# A nanobody interface on a putative pterin-4-alpha-carbinolamine dehydratase

## The target surface

The surface covered by this 124-residue nanobody runs along one helix of the target, a putative pterin-4-alpha-carbinolamine dehydratase from Rhodospirillales, and extends to the end of a second helix and the N-terminal segment. All structures here are predicted, and every reported effect rests on a computed assessment of the interface rather than a measurement.

Target sequence: MSDRLVGAHRQTALKELHGWSEVLERDAIRKTYHFADFPAAWGFMNQVALLAEKTGHHPEWFNDLGRVEVILYTRSADAVTPADIEFAHRLDQMAPLHDR

Starting binder: QVQLVESGGGLVQPGGSLRLSCAASGFTFDLLFVAWFRQAPGKEREGVSWLFLETGYTTYVDSVKDRFTISRHNANNTVYLQMNMLKPEDTAIYYCAAAETLDKDTGADGMDYWGQGTQVTVSS

Here is the predicted structure of the unmutated complex.
Amino acid sequence: MSDRLVGAHRQTALKELHGWSEVLERDAIRKTYHFADFPAAWGFMNQVALLAEKTGHHPEWFNDLGRVEVILYTRSADAVTPADIEFAHRLDQMAPLHDR
Amino acid sequence: QVQLVESGGGLVQPGGSLRLSCAASGFTFDLLFVAWFRQAPGKEREGVSWLFLETGYTTYVDSVKDRFTISRHNANNTVYLQMNMLKPEDTAIYYCAAAETLDKDTGADGMDYWGQGTQVTVSS
């Protein structure tokens, strides 16, 4: 079935990311990005939305002014897979340096 | 369409090495990742290694970690699987596969293109 990312491989993948952590009681990972103001946060969200449509991979997310919270998992696997790690890396490339 | 062609399989003694190649041709611009899968007799096809083309992220199934390395050569659209310290349990048909989306998992059902496979046999 799936290439669920588990155990040591999961921990290694998370160590290679910055600021991503486990979601309590879910097979998912999360990160919060901080922007100077709402226009900056909205700009980031628009870039992510375009990436999501291009790749077919869509985050769960929440925005409150300059704050954007993102949760990733692979819906077809109901779990974190390498696809989520790749998506996380791409989001970090779009983020301000302090959140990379 | 994308075409994937594997090569480099063969017979090798335990502890030996092989390098598999996967040459990609056609409209490769939309590929997001390339993966190697393998299928041993009587077993299901399993993922071995993944290379995500945009960020360079790579990952491996536990049984081959530290022995196998996936890489690519930018100039010729070729992805490699360097297999070291080969064991009899590595005996399988190895398949190159690729995907254009991340909306499926990265297992076999998520691949859009498959090569024909190349046999690797590890035997004394």

Numbering is sequential along each chain and follows no antibody scheme. Initially, the binder's CDR2 lies across the target helix bearing Pro82, Ala83, Ile85, Glu86, His89 and Arg90. CDR1 touches target Thr55, while CDR3 spans from there to target Asp3. Each round alters the binder and is compared with the reference, the best design so far.

## The CDR2 face and the CDR3 loop

In round 1, Y57R with K104V appears to impair predicted binding greatly. In CDR2, Tyr57 lies against target Pro82, Ile85, Glu86 and His89, whereas Lys104 in CDR3 only grazes the target. The variant cannot be placed reliably, so its contacts are unknown. Exchanging a broad aromatic ring for a flexible, charged chain is the likelier cause, although the two substitutions are not separated.

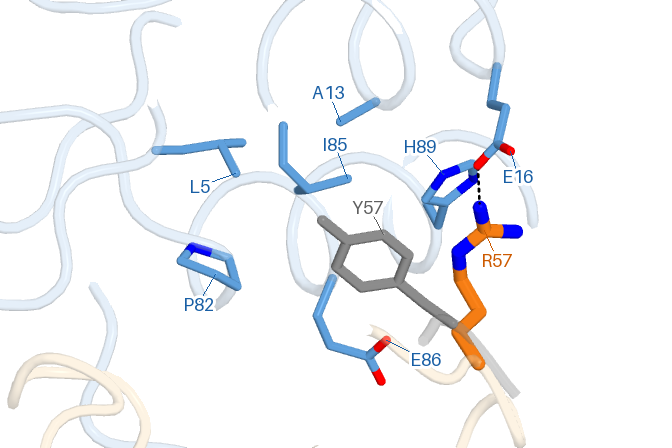
Y57R beside target Pro82, Ile85, Glu86 and His89, with the old side chain in gray, the new one in orange and target residues in blue. Only one of the repeated predictions is pictured each time, with dashes for its possible hydrogen bonds; the text goes by what most predictions agree on, which may be fewer bonds.

With T55V and D103H, in round 2, the binder is predicted to bind much more loosely. Its CDR2 Thr55 hydrogen-bonds to target Glu86, and its CDR3 Asp103 rests against target Gly56. No dependable pose emerges. Valine has threonine's shape without the hydroxyl, so it may leave the carboxylate short of a partner, but the bulkier histidine could also contribute.

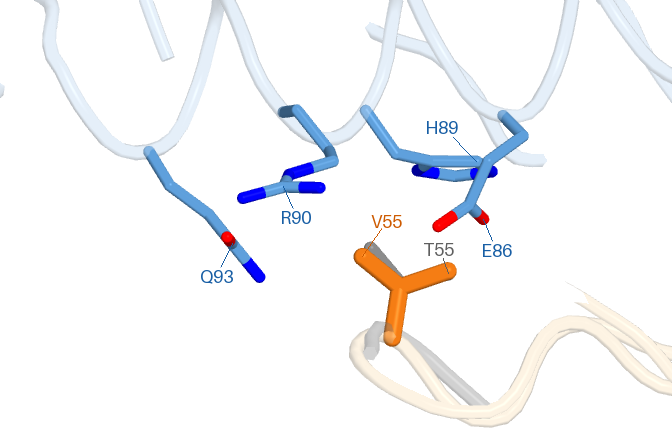
T55V laid onto the earlier pose, near target Glu86, His89, Arg90 and Gln93.

Round 3 introduces T59I and T106I, and the modelled hold on the target is looser. Position 59 in CDR2 touches target Pro82 with either side chain. In CDR3, Ile106 keeps the backbone hydrogen bond to target Asp3 but loses threonine's side-chain bond to it and the contact with target Ala83. The binder's framework also loses contacts with target His9. The missing hydroxyl at 106 is a plausible explanation.

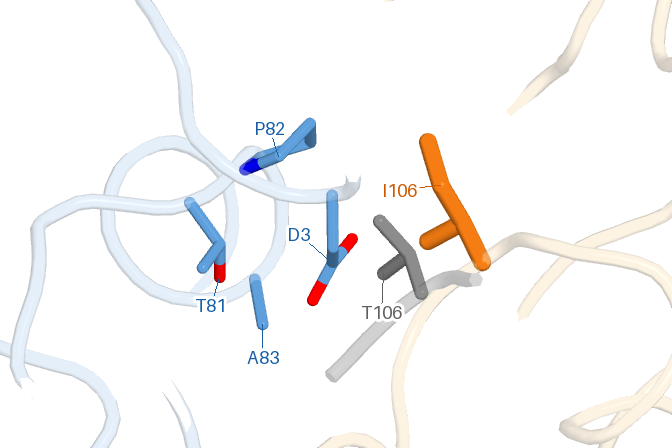
T106I with target Asp3, Thr81, Pro82 and Ala83.

F52K with D105Y, in round 4, appears to weaken predicted binding severely, and the variant's position becomes uncertain. Phe52 in CDR2 covers target Pro82, Ala83 and Glu86, a partly nonpolar patch that lysine may suit poorly. Asp105 in CDR3 sits near the like-charged target Asp3, so removing its charge seems harmless in principle, but this pair cannot show that.

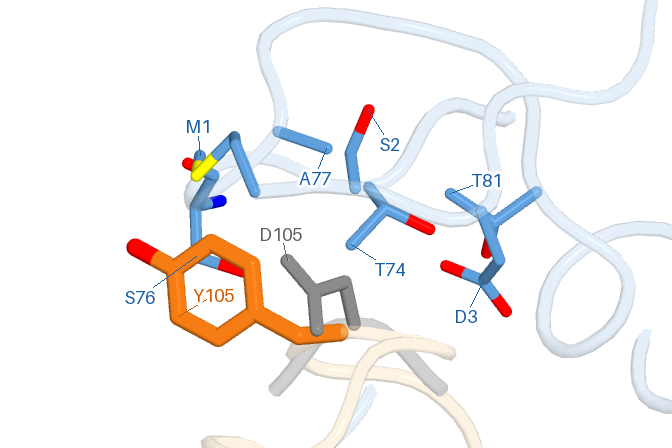
D105Y laid onto the earlier pose, near target Asp3, Ser76 and Thr81.

Carrying Y57E and T101L, the round 5 binder is expected to bind far more loosely, and it has no trustworthy placement. Thr101 in CDR3 only brushes target Thr55. Glutamate at 57 removes the ring and could bring a negative charge near target Glu86. Since arginine also fares badly, loss of the ring is a more economical explanation than the sign of the charge.

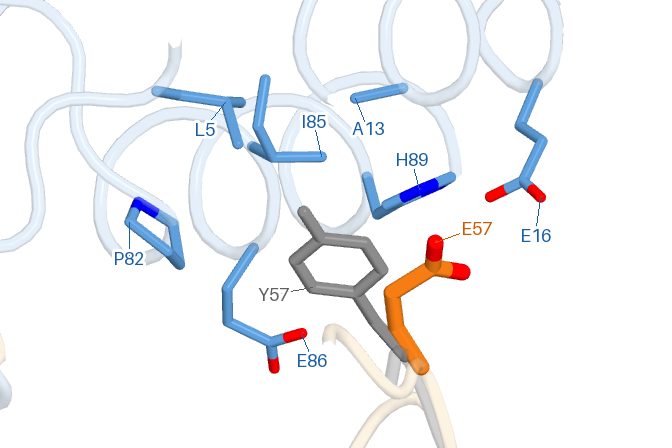
Y57E laid onto the earlier pose, near target Pro82, Ile85, Glu86 and His89.

The substitutions in round 6 are L32Y and T59F, and the computed grip is much looser. Leu32 in CDR1 contacts target Thr55, and Thr59 contacts target Pro82. Both become aromatic and may be too large for their sites, although no reliable pose is available to confirm crowding.

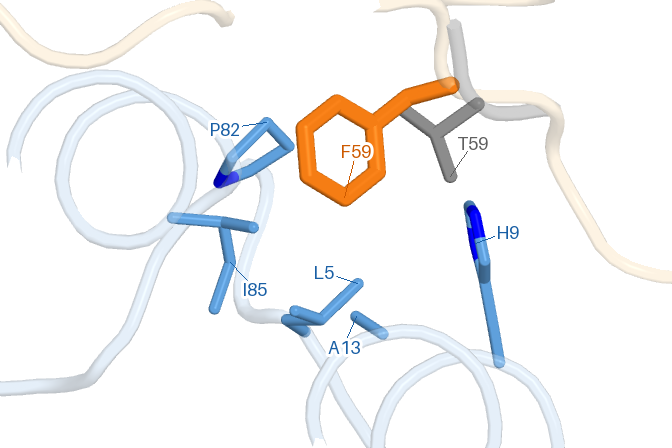
T59F with target Leu5, His9, Pro82 and Ile85.

In round 7, F52W with G107N appears to reduce predicted binding sharply, again leaving the placement unresolved. Tryptophan enlarges the ring over target Pro82, Ala83 and Glu86. Gly107 in CDR3 bonds to target Asp3 through its backbone, perhaps in a conformation that a side chain hinders. Either could be responsible, and the starting design remains the reference.

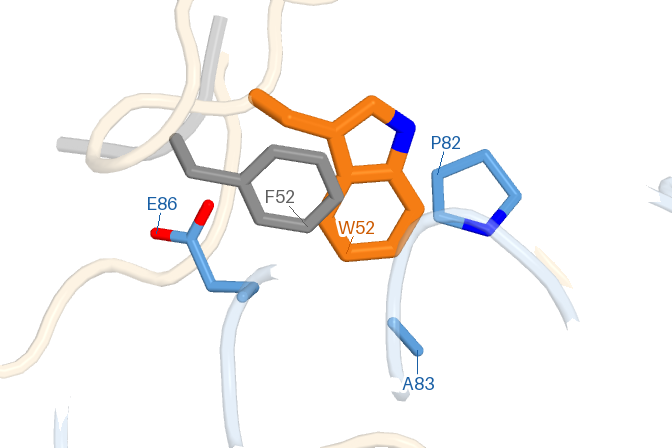
F52W with target Pro82, Ala83 and Glu86.

## Around target Glu86, Asp3 and Lys54

With E54T, T55S and D105Y, in round 8, the binder is predicted to bind more tightly, and all three are carried into a new reference. In CDR2, Glu54 merely lay against target Arg90, whereas Thr54 hydrogen-bonds to target Glu86 through both backbone and side chain. Ser55 retains a side-chain bond to that glutamate and adds a backbone one. Small hydroxyl residues suit a carboxylate because they let several donors approach it together.

In CDR3, Tyr105 replaces the like-charge pairing with a hydrogen bond to target Asp3. The pose shifts, and binder Asp30 gains a salt bridge to target Lys54, while binder Tyr57 leaves target Ile85 and Glu86 and reaches target Leu5. No single substitution can be credited, but the tolerance of D105Y here points to F52K as the problem in round 4.

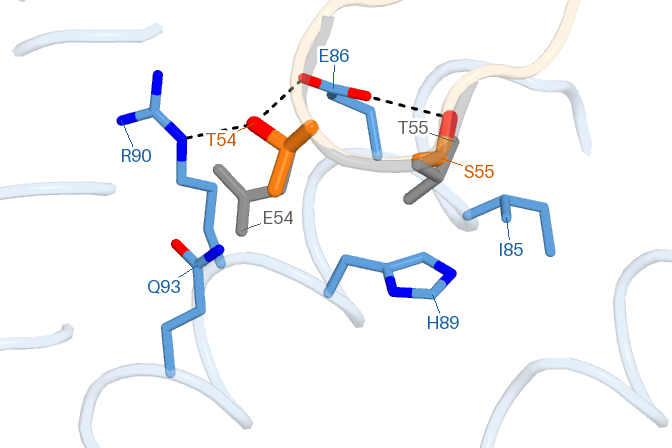
T55S and E54T, with the old binder laid onto the new pose, near target Ile85, Glu86, His89 and Arg90.

Round 9 brings D30L and D103S, and the predicted hold loosens. Leucine in CDR1 cannot maintain the salt bridge and scarcely reaches target Lys54. Position 103 makes only glancing contact with target Thr55 and Gly56 before and after, so the lost charge pair is the more probable cause.

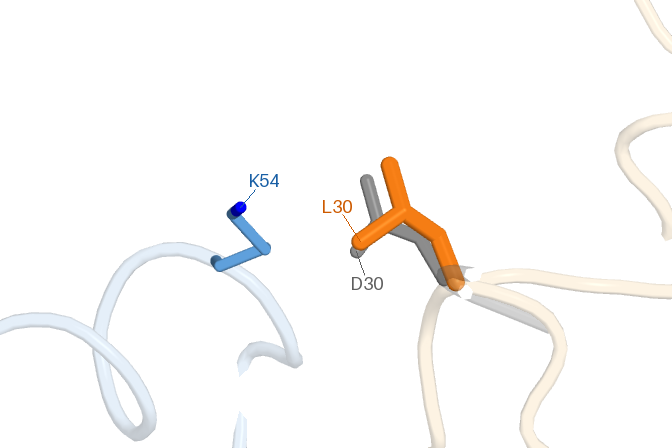
D30L with target Lys54.

L53N, S55Y and Y105F, in round 10, appear to impair modelled binding greatly. Position 53 in CDR2 stays marginal to the interface. Tyr55 keeps the backbone bond to target Glu86 but loses serine's side-chain bond, while Phe105, lacking a hydroxyl, gives up target Asp3 and lies against target Pro82 and Ala83. Both acidic target residues thus lose a partner, which nonpolar contact apparently does not replace.

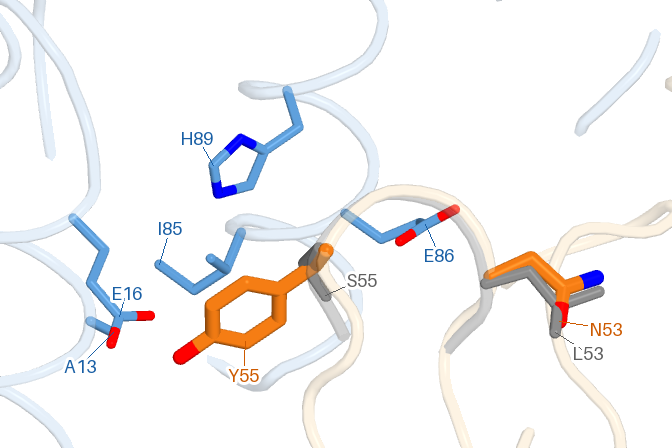
S55Y and L53N near target Ile85, Glu86 and His89.

## The patch beside target Thr55

Given F29L, L32A and L102Q in round 11, the binder is expected to bind much more loosely, and its pose is indeterminate. Phe29 in CDR1 has no steady target contact, and alanine shortens the side chain at 32 that meets target Thr55. Leu102 in CDR3 bonds backbone to backbone with target Thr55 and nestles against target His57, Ala83, Glu86 and Phe87. Polar glutamine probably suits this site poorly, though the CDR1 changes may add to the loss.

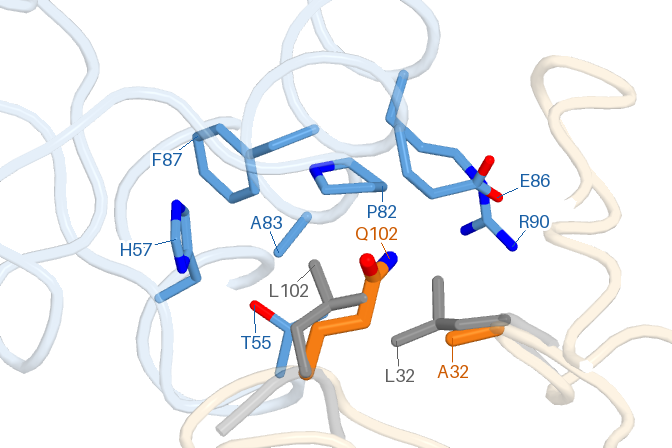
L102Q and L32A laid onto the earlier pose, near target Thr55, His57, Ala83, Glu86 and Phe87.

In round 12 the substitutions are L32V and D103T, and the predicted hold is tighter, so both enter the reference. Val32 only skims target Thr55, which leucine touched more fully. Thr103 settles against target Gly56, and binder Leu102 regains packing with target Thr55, although a few contacts elsewhere lapse. The shorter side chain at 32 may let CDR3 seat more closely, but the contacts explain the gain only in part.

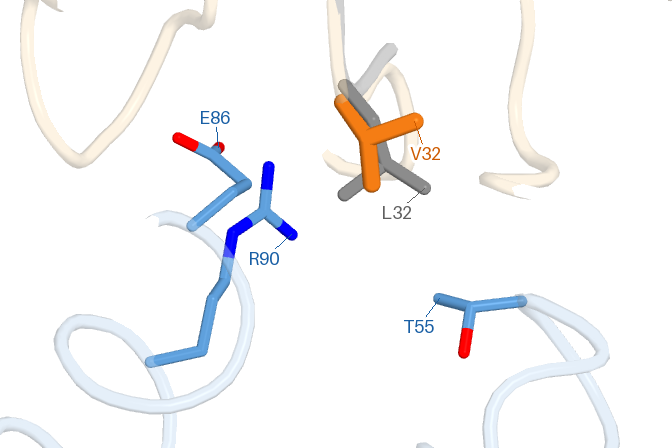
L32V with target Thr55, Glu86 and Arg90.

V32L with L102P, in round 13, appears to damage predicted binding heavily, and no credible pose is found. Leucine at 32 is present in earlier references, so suspicion falls on the proline. It removes leucine's reach toward target Phe87, lacks an amide hydrogen and constrains the backbone that bonds to target Thr55.

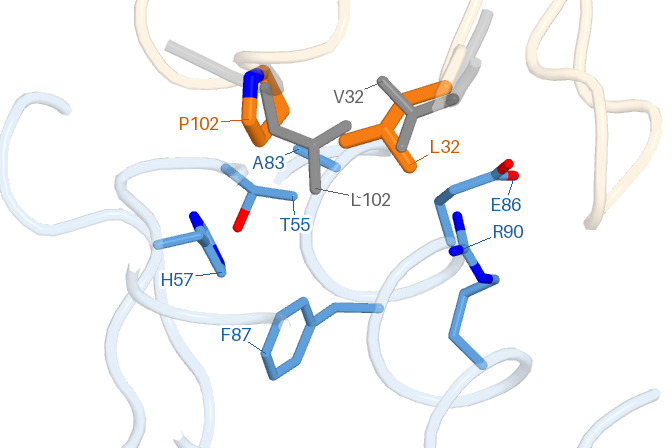
L102P and V32L near target Thr55, His57, Ala83 and Phe87.

With V32L, E100D and L102P, in round 14, the binder is likewise modelled as binding far more loosely. Glu100 in CDR3 lies at the fringe, near target Lys54 and Thr55. Shortening it does not restore a dependable placement, and its own effect is hidden by the other two substitutions.

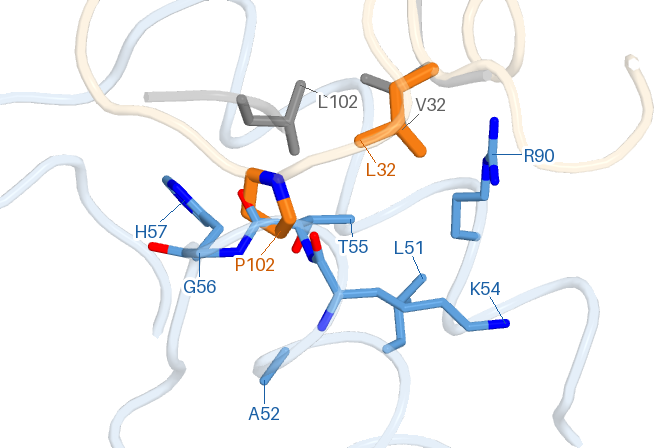
L102P and V32L laid onto the earlier pose, near target Lys54, Thr55, Gly56 and His57.

Round 15 combines D30L, Y57R and L102M, and the computed hold is much looser, with the pose undetermined. The variant removes the charge that pairs with target Lys54 and the ring against target Leu5 and Pro82. Methionine keeps position 102 hydrophobic, but it cannot be judged beside two substitutions already associated with losses.

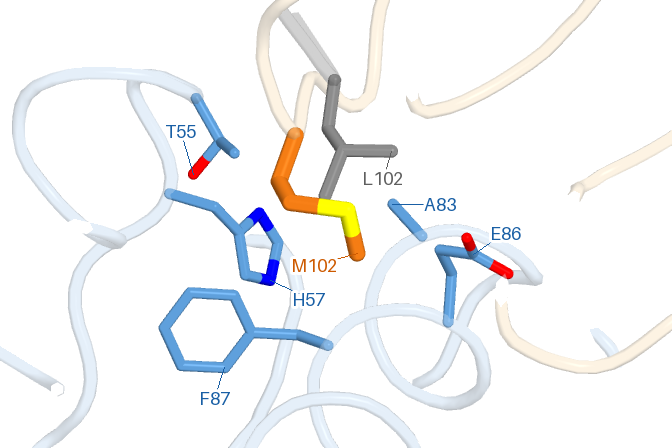
L102M laid onto the earlier pose, near target Thr55, His57, Ala83, Glu86 and Phe87.

## The Glu86 helix and the N-terminal segment

In round 16, L31G with T54L appears to weaken predicted binding greatly. Gly31 in CDR1 preserves the backbone bond to target Arg90. Leu54 keeps its backbone bond to target Glu86 and extends to target Gln93, but forfeits threonine's side-chain bonds to target Glu86 and Arg90. Binder Leu53 also loses its backbone bond to that glutamate. The hydroxyl probably matters more than added nonpolar surface, though glycine may also loosen CDR1.

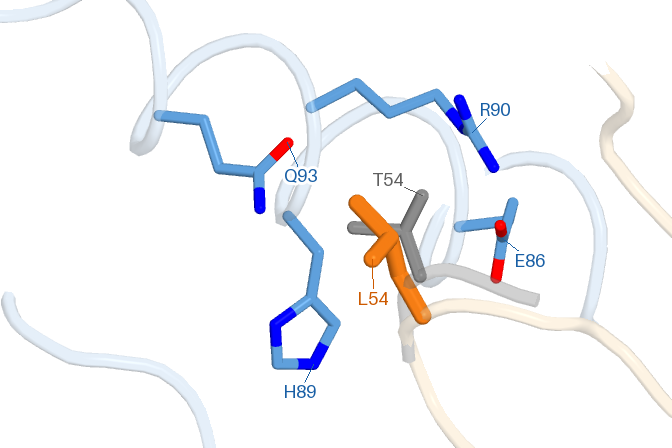
T54L with target Glu86, His89, Arg90 and Gln93.

With L53N and Y105L, in round 17, the binder is predicted to bind more loosely. Leu105 touches target Ala83 but loses tyrosine's hydrogen bond to target Asp3, as phenylalanine did. Asn53 no longer makes the backbone bond to target Glu86, and binder Leu31 and Thr54 lose their bonds to target Arg90. Polar contacts erode in both regions, so either substitution may contribute.

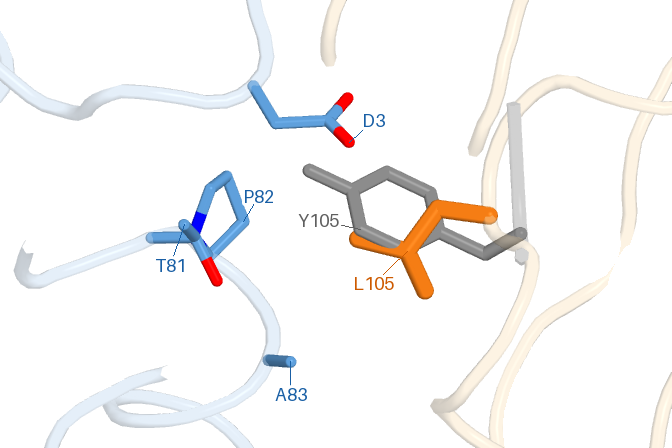
Y105L with target Asp3, Thr81, Pro82 and Ala83.

The substitutions in round 18 are F52L and T106V, and the modelled grip is far looser. Leu52 still meets target Pro82 and Glu86, and Val106 replaces a threonine that now only grazes target Asp3. Both new residues touch target Met1, while binder Tyr105 loses its hold on target Asp3. That indirect loss may account for the decline better than the local contacts do.

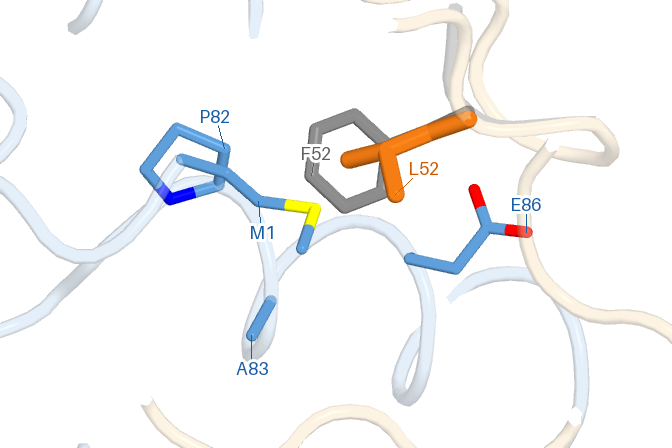
F52L with target Met1, Pro82, Ala83 and Glu86.

## The interface as a whole

The best design is that of round 12, carrying L32V, E54T, T55S, D103T and D105Y. Its predicted binding is far better than that of the starting design, although confidence in the modelled interface is only moderate.

Final binder: QVQLVESGGGLVQPGGSLRLSCAASGFTFDLVFVAWFRQAPGKEREGVSWLFLTSGYTTYVDSVKDRFTISRHNANNTVYLQMNMLKPEDTAIYYCAAAETLTKYTGADGMDYWGQGTQVTVSS

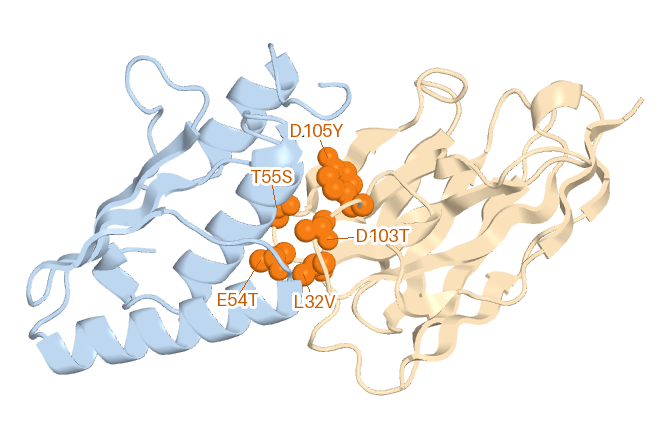
The whole final complex, with the target in pale blue, the binder in pale orange and the side chains that differ from the start as orange spheres.

Because substitutions always come in groups, preferences at single positions are inferences. The predictions favor small hydroxyl side chains at binder positions 54 and 55, which join the CDR2 backbone in surrounding target Glu86. They favor leucine at 102, filling the site by target His57, Ala83 and Phe87 while its backbone bonds to target Thr55, together with compact valine at 32 and threonine at 103. Phe52 and Tyr57 supply the rings that cover target Pro82. At the edges, the favored partners are binder Asp30 for target Lys54 and binder Tyr105 for target Asp3.

The predictions disfavor charged residues at binder positions 52 and 57, a larger or smaller replacement for Phe52, and proline or glutamine at 102. Most consistently, they argue against trading the binder's hydrogen bonds to target Glu86 and Asp3, or its salt bridge to target Lys54, for hydrophobic bulk.